The target is a TA system toxin of the CbtA family, from Enterobacteriaceae.

Target sequence: MKNDPVNPVPSGPASVDETDAWQRLLSCLLEQHFGLKLADTPFTDREVIREYIEAGIPLTDAVNFMVDRLGLVRISGTPYHWQEQTSYISAMDILEAMRAMDM

Starting minibinder: SEEKEEKLRELKKKLKNAFKELQNLIARELKDDPEKMERANKKLEEFYEIAEEILEEFKAKISPTRLVILSIMIRELLEEHAKEILAAN

Predicted structure:
Amino acid sequence: MKNDPVNPVPSGPASVDETDAWQRLLSCLLEQHFGLKLADTPFTDREVIREYIEAGIPLTDAVNFMVDRLGLVRISGTPYHWQEQTSYISAMDILEAMRAMDM
Amino acid sequence: SEEKEEKLRELKKKLKNAFKELQNLIARELKDDPEKMERANKKLEEFYEIAEEILEEFKAKISPTRLVILSIMIRELLEEHAKEILAAN
Repeated sequence: MKNDPVNPVPSGPASVDETDAWQRLLSCLLEQHFGLKLADTPFTDREVIREYIEAGIPLTDAVNFMVDRLGLVRISGTPYHWQEQTSYISAMDILEAMRAMDM
Repeated sequence: SEEKEEKLRELKKKLKNAFKELQNLIARELKDDPEKMERANKKLEEFYEIAEEILEEFKAKISPTRLVILSIMIRELLEEHAKEILAAN
């Protein structure tokens, strides 16, 4: 409550819209592919997400760091049968998430 | 709205430019390995074809959220493929 930044209008390149989109994508990818709820990850906190964005960490790297740390395994294989089967998330998975998200 | 359609056109241009930049990077960095070059180009082309298909779906349902996510996807595309190309060399 009082620990959050007092000024709600930051003047950086990382906008509120970008942070919200990042969070929605993370939630979709983690739940769809690993059954992991956002609430069980640090990414529930948008300030953590902002820190990742400002550090220049790609969204796929953020997810894949968790895949490595937690030993996550995909519930289903990769979306296309011609792709290499892997637990790591790629830009292709973001594209499919965009199609699946009702926005 | 006309403003959202113009924004979509700008992002489509950025996607096309990113694709060309990655093709040039592939040609420059993988010139000594034709098999790796061909695989990288095929992967990039398949990604672009799917992205074009999704962009056509966006014409029917433009929203601010989809535009932001598209911008993120373009950035992730560039970073992912550039890393792979540079690491392959």

All structures and binding outcomes here were predicted by computer, not measured in an experiment.

## Variant 1: I54Y and M73I

In the starting binder, I54 on helix 2 rested against target L95 and R99, and M73 on helix 3 against target I94, L95 and M98. Under I54Y and M73I, the predicted interface became weaker. No reliable binding pose emerged, so crowding by the tyrosine or lost reach at position 73 were only possibilities. The starting design remained the parent.

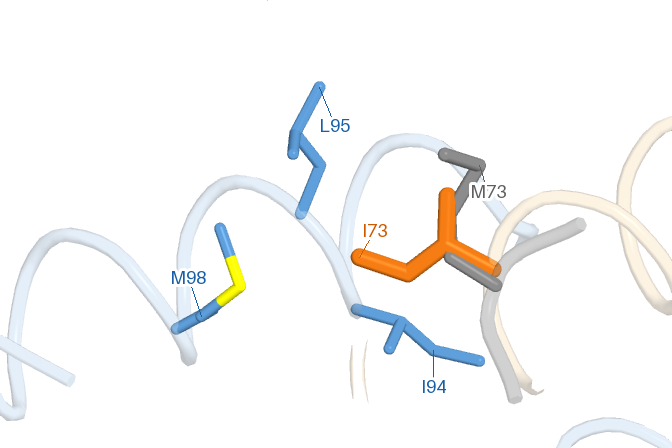
M73I beside target I94, L95 and M98, with the old side chain gray, the new one orange and target residues blue. Throughout, dashed lines are the polar contacts of just the one model drawn; the description keeps to bonds found in a majority of the models.

## Variant 2: E45K and I50M

On helix 2, E45 had no steady partner, while I50 touched target Y80, M92 and L95. Following E45K and I50M, the binder was predicted to bind more weakly and could not be placed with confidence. Position 50, being in the interface, was the likelier cause.

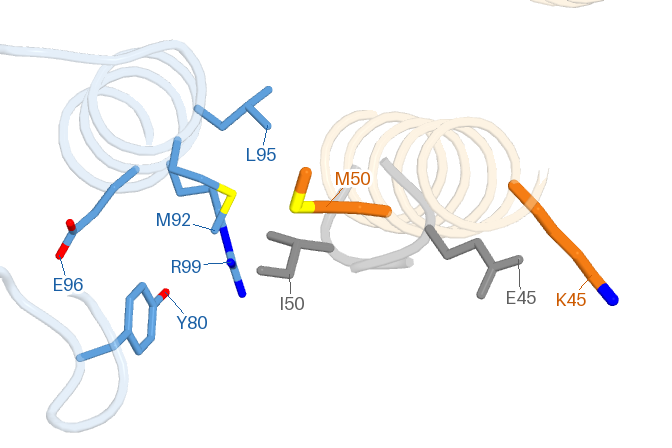
I50M and E45K, with target Y80, M92, L95, E96 and R99.

## Variant 3: L70T and E80V

On helix 3, L70 met target M98, while E80 touched target S90 and hydrogen-bonded to the backbone of A91. After L70T and E80V, the binder was expected to bind much more tightly, and it became the parent.

The pose shifted. T70 kept target M98, V80 settled against target T60 and A91, and binder I69 moved onto target D17 and E18. A small nonpolar valine may have been easier to bury than a charged glutamate, though neither mutation was tested alone.

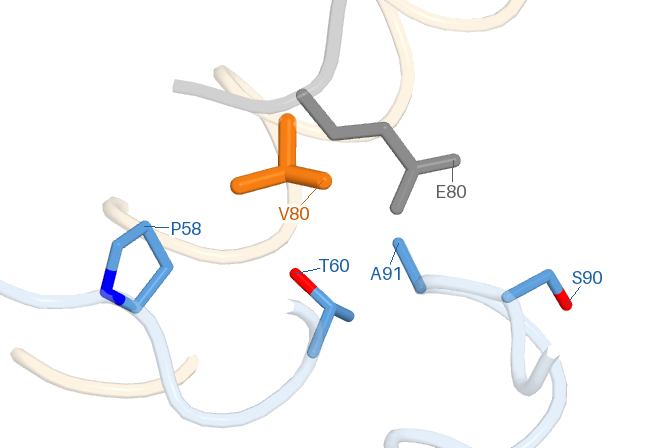
E80V, with target P58, T60, S90 and A91.

## Variant 4: E53D and I69V

The parent's E53 formed a salt bridge with target R99, and its I69 lay against target D17 and E18. Under E53D and I69V, the modelled interface weakened. The shorter aspartate hardly reached R99, and in a shifted pose V69 met target A21, M98 and M103. Binder T70 and I74 lost their respective contacts with target M98 and L95, which may have added to the cost.

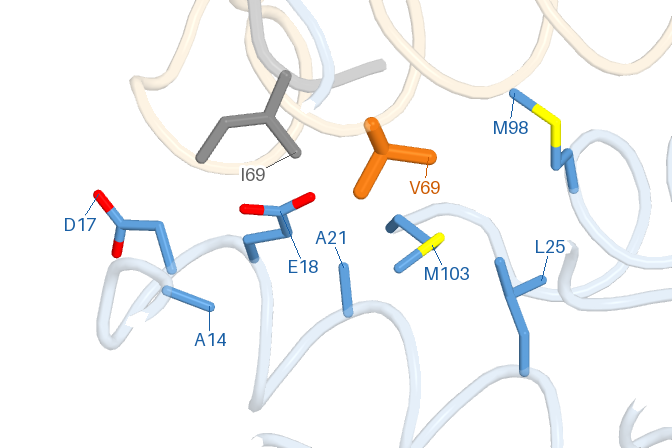
I69V, with target D17, E18, A21, M98 and M103.

## Variant 5: R66Q and L77A

On helix 3, R66 sat near the like charge of target R24, and L77 touched target A91, I94 and L95. Following R66Q and L77A, predicted binding was about as strong as before, and the parent was kept. Q66 grazed target M103, and A77 retained only I94. Relief of repulsion may have offset the lost packing.

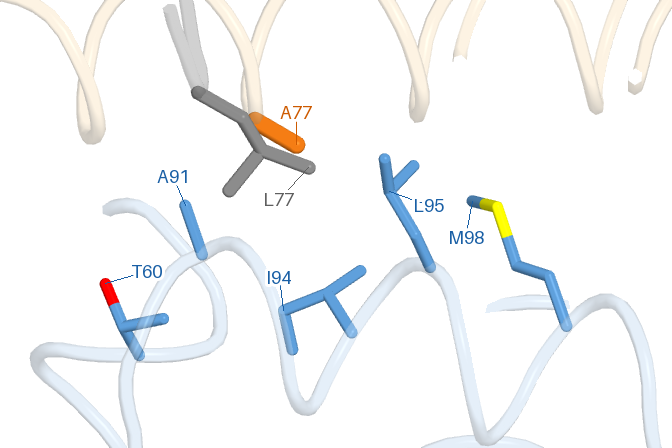
L77A, with target A91, I94 and L95.

## Variant 6: F47V and H81N

F47 on helix 2 covered target A91, M92 and L95, while H81 on helix 3 only brushed A91. After F47V and H81N, the binder was expected to bind far more loosely. Its pose was uncertain, but valine plausibly could not span the patch that the ring had covered.

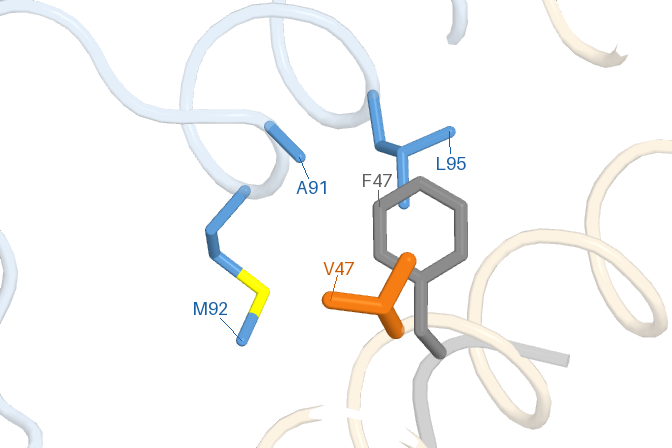
F47V, with target A91, M92 and L95.

## Variant 7: A51N and L77R

Binder A51 grazed target L95, and binder L77 lay on target A91, I94 and L95. Under A51N and L77R, the computed interface became much weaker, with no dependable pose. Both mutations brought polar groups to a greasy surface, probably with nothing to repay the cost of shedding their water.

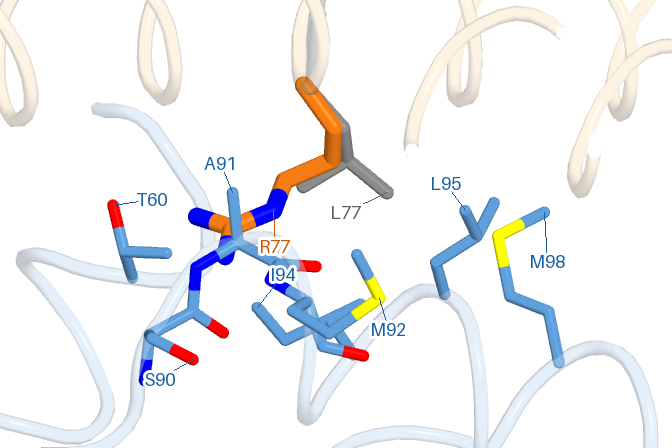
L77R laid onto the parent's pose, with target A91, I94 and L95.

## Variant 8: T70F and E76Q

On helix 3, T70 touched target M98, while E76 by now had no steady partner. Following T70F and E76Q, the binder was predicted to bind more strongly, and both mutations were carried forward.

F70 reached target A21, M98 and M101, and binder F58 regained its contact with M98. Q76 still had no steady partner. The ring filling a nonpolar site was therefore the likelier explanation, although removing a charge may also have helped.

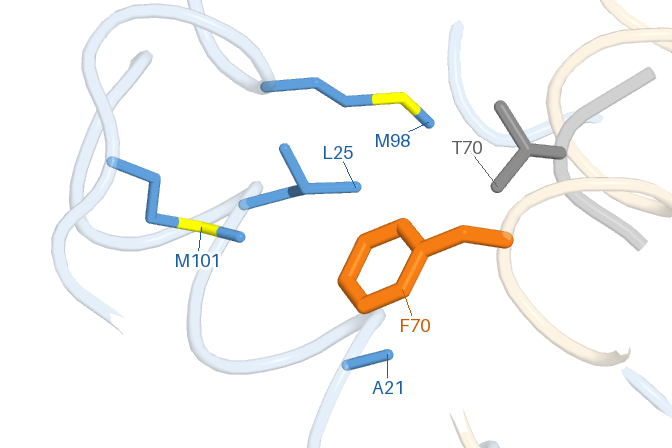
T70F, with target A21, L25, M98 and M101.

## Variant 9: E53W and I54F

Binder E53 paired with target R99, and its neighbor I54 touched target L95 and R99. After E53W and I54F, much looser binding was predicted, and no clear pose emerged. The pair removed a salt-bridging charge, and two adjacent rings may have been too bulky.

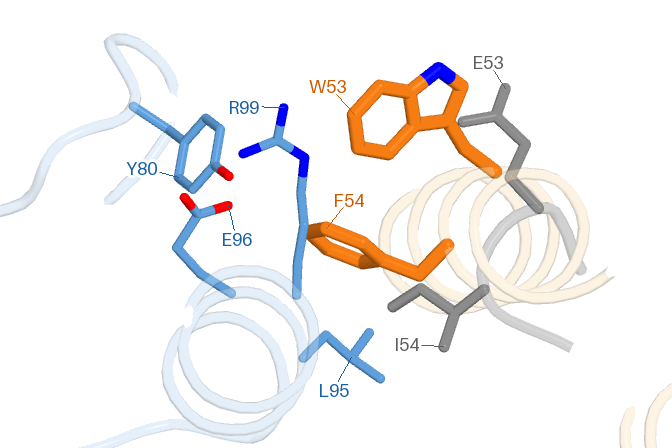
I54F and E53W, with target Y80, L95, E96 and R99.

## Variant 10: I54V and M73K

The parent's I54 touched target L95 and R99, and its M73 nestled among target W22, L25 and M98. Under I54V and M73K, the predicted interface became far weaker.

V54 kept both partners, but K73 traded the hydrophobic cluster for a salt bridge with target E18. Binder A51 and I74 also lost target L95. The new charge pair apparently could not replace that packing.

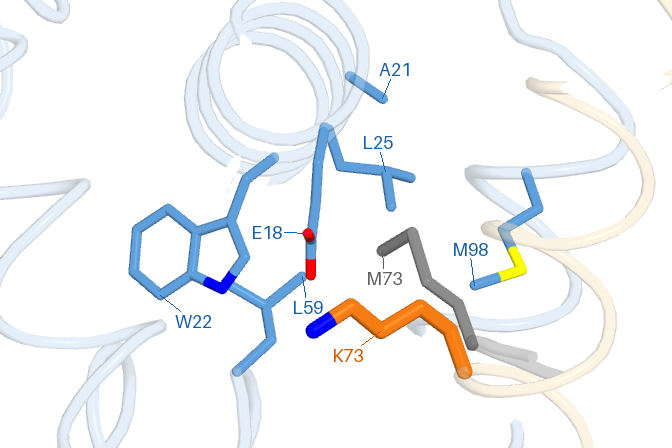
M73K, with target E18, W22, L25 and M98.

## Variant 11: M73I and L77F

A helical turn apart, binder M73 met target W22, L25 and M98, and binder L77 met target A91 and I94. Following M73I and L77F, computed binding was much weaker, and the pose was unresolved. Both replacements were hydrophobic, suggesting that shape mattered as well as greasiness.

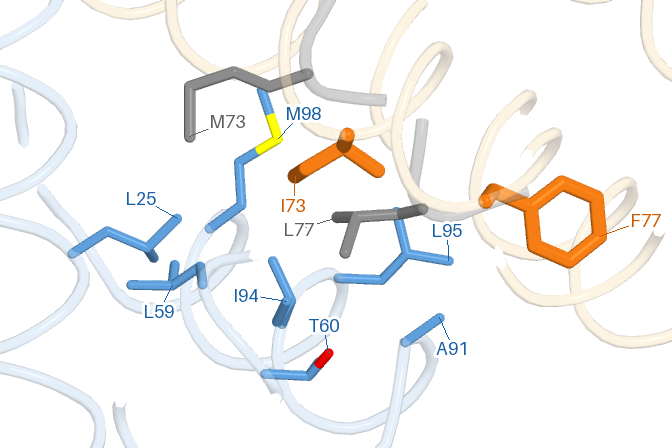
M73I and L77F, with target L25, A91, I94 and M98.

## Variant 12: F47K and I62Q

Binder F47 lay across target A91, M92 and L95, while I62, in the loop between helices 2 and 3, touched target M103. After F47K and I62Q, the binder was expected to hold on far more loosely. There was no trustworthy pose, but making two nonpolar contact residues polar was a plausible cause.

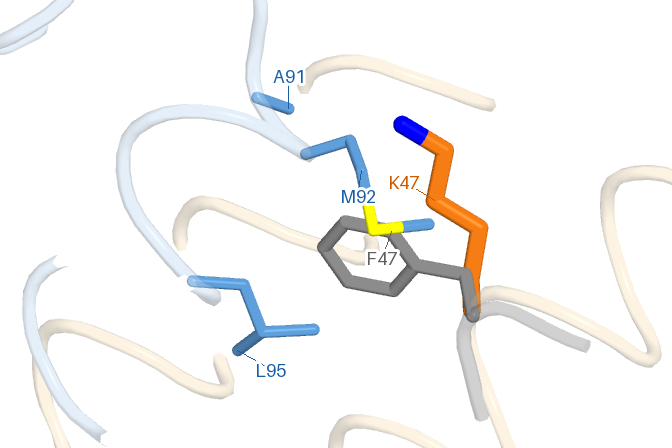
F47K laid onto the parent's pose, with target A91, M92 and L95.

## Variant 13: F47A and F70T

The binder's F47 ring covered target A91, M92 and L95, and its F70 ring covered target A21, M98 and M101. Under F47A and F70T, the modelled interface became weaker. A47 only skimmed M92 and L95, T70 only skimmed M98, and binder E57 lost its salt bridge to target R99. The smaller side chains probably left both patches underfilled.

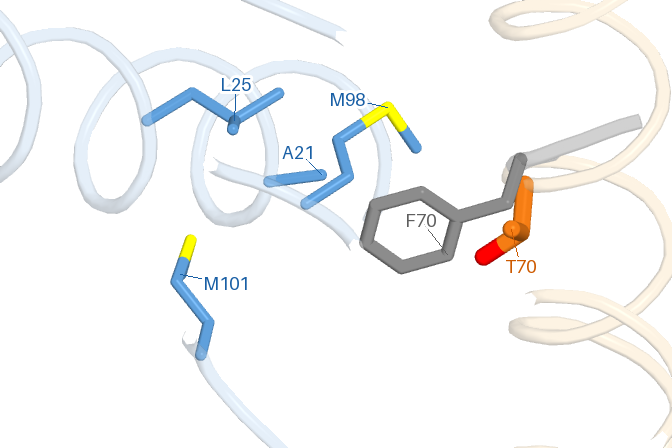
F70T, with target A21, L25, M98 and M101.

## Variant 14: F47Y and F70L

The same two rings changed again, one resting around target L95 and the other around target M98. Following F47Y and F70L, the binder was predicted to bind much more weakly and could not be reliably positioned. Tyrosine's hydroxyl may have suited the nonpolar patch poorly, while leucine offered less surface than phenylalanine.

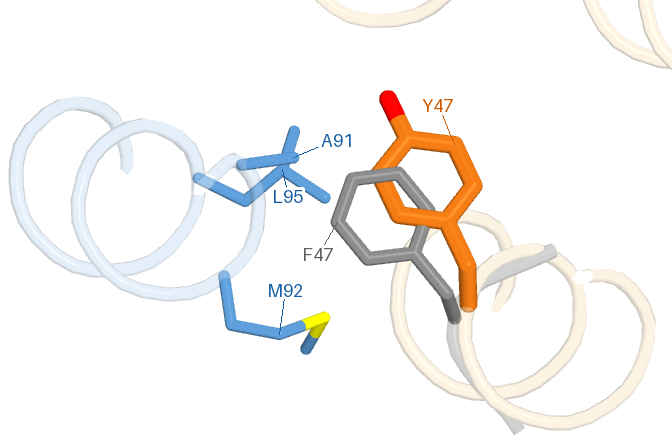
F47Y, with target A91, M92 and L95.

## Variant 15: A51F and T65Y

Binder A51 sat against target L95, and T65 on helix 3 grazed target D17. After A51F and T65Y, looser binding was expected.

F51 touched target L95 and M98, and Y65 reached target A21, R24 and M103. But the pose shifted, parting binder F58, I62 and R66 from target M98, M103 and D20, respectively. The added bulk seemed to displace more useful contacts than it made.

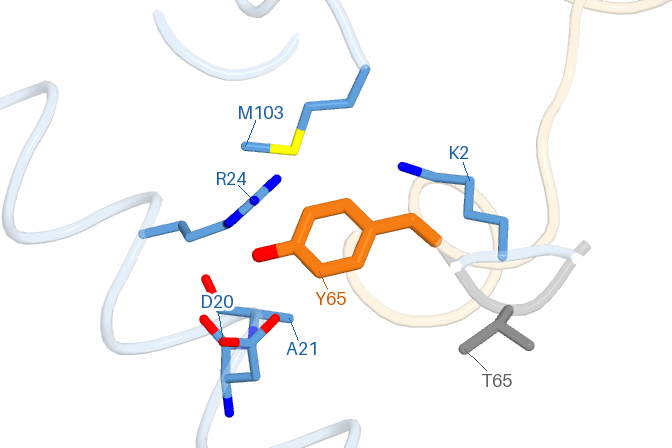
T65Y with the parent laid onto the new pose, beside target D20, A21, R24 and M103.

## Variant 16: F58V and H81F

F58 on helix 2 leaned on target M98, and binder H81 brushed target A91. Under F58V and H81F, the predicted interface weakened greatly. The pose moved, with F81 against A91 and V58 lacking any steady partner. Losing the ring beside M98 may have outweighed the new packing.

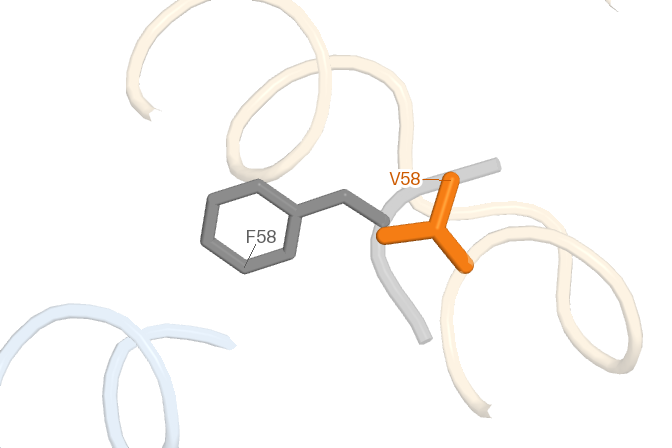
F58V with the parent laid onto the new pose and no target residue close enough to draw.

## Variant 17: I54L and M73W

Binder I54 contacted target L95 and R99, and binder M73 contacted target W22, L25 and M98. Following I54L and M73W, modelled binding was weaker. L54 exchanged L95 for M98, while W73 spread over target E18, A21, W22 and L25. Binder I62 lost target M103 and binder F70 lost target M101, perhaps because the large indole disturbed the fit.

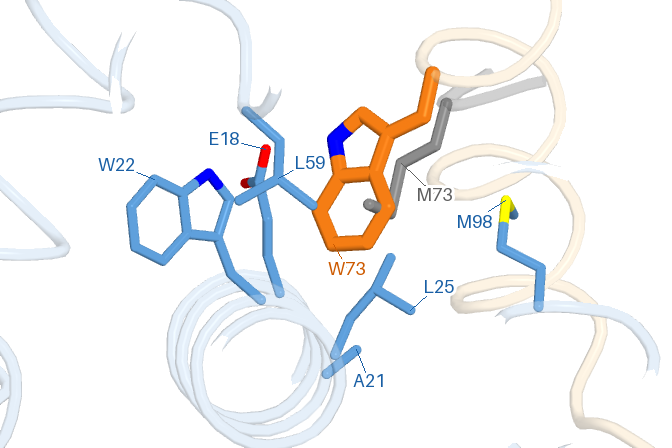
M73W, with target E18, A21, W22, L25 and M98.

## Variant 18: E57F and H81M

E57 on helix 2 formed a salt bridge with target R99, while binder H81 scarcely met target A91. After E57F and H81M, the binder was predicted to bind much more loosely. M81 packed against A91, but F57 found no steady partner. The lost salt bridge was the visible suspect, although every variant that replaced H81 had fared badly too.

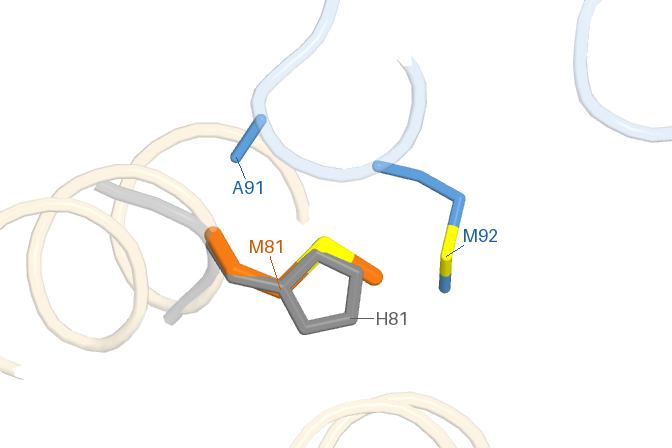
H81M, with target A91 and M92.

## Variant 19: R66Y and E84M

Early in helix 3, R66 formed salt bridges with target D17 and D20. Near its far end, E84 touched target S90 and hydrogen-bonded to the backbone of A91. Under R66Y and E84M, the predicted interface became neither clearly stronger nor weaker, so the parent stayed.

Y66 lay against target D17 and M103 and hydrogen-bonded to D20, while M84 made no steady contact. The tyrosine's contacts may have roughly balanced those lost.

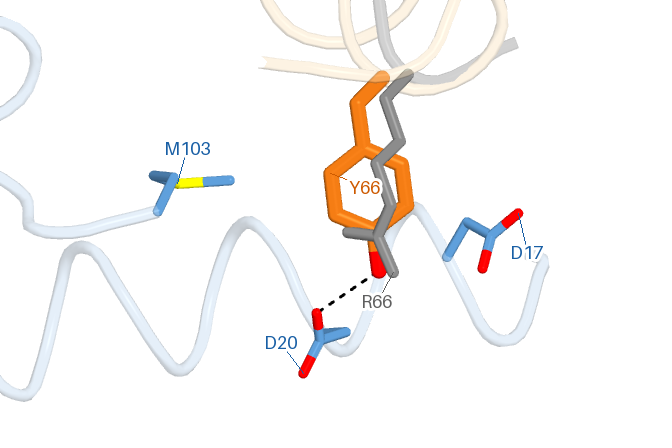
R66Y, with target D17, D20 and M103.

## What this target wants

The best design was variant 8, which differed from the start by L70F, E76Q and E80V. It was predicted to bind far more strongly than the starting binder, with a confidently modelled interface.

Final sequence: SEEKEEKLRELKKKLKNAFKELQNLIARELKDDPEKMERANKKLEEFYEIAEEILEEFKAKISPTRLVIFSIMIRQLLEVHAKEILAAN

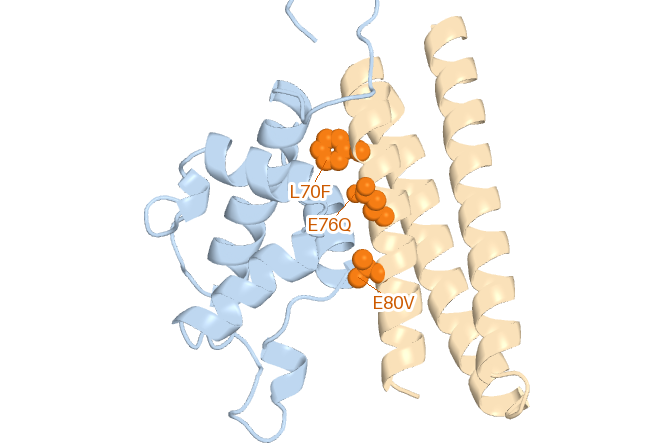
The final complex, with the target pale blue, the binder pale orange and side chains that differ from the start as orange spheres.

The predictions favored a closely fitted hydrophobic face on binder helices 2 and 3. Binder F47, I50, a small A51, I54 and I74 surrounded target L95, while binder F58, F70 and M73 gathered around target M98, with the flexible methionine also reaching target W22 and L25. Binder L77 and a compact V80 met target A91, and binder I62 covered target M103.

Around that core, they favored complementary charges, especially glutamates at binder positions 53 and 57 facing target R99. Positions 66 and 84 looked more forgiving, and position 77 tolerated alanine alongside R66Q.

Because mutations came in pairs, lessons about single positions remain inferences. Still, the predictions argued against putting polar or charged groups in the binder's core, replacing F47 or M73, shrinking F58 or F70, and adding rings at positions 51, 54 or 77.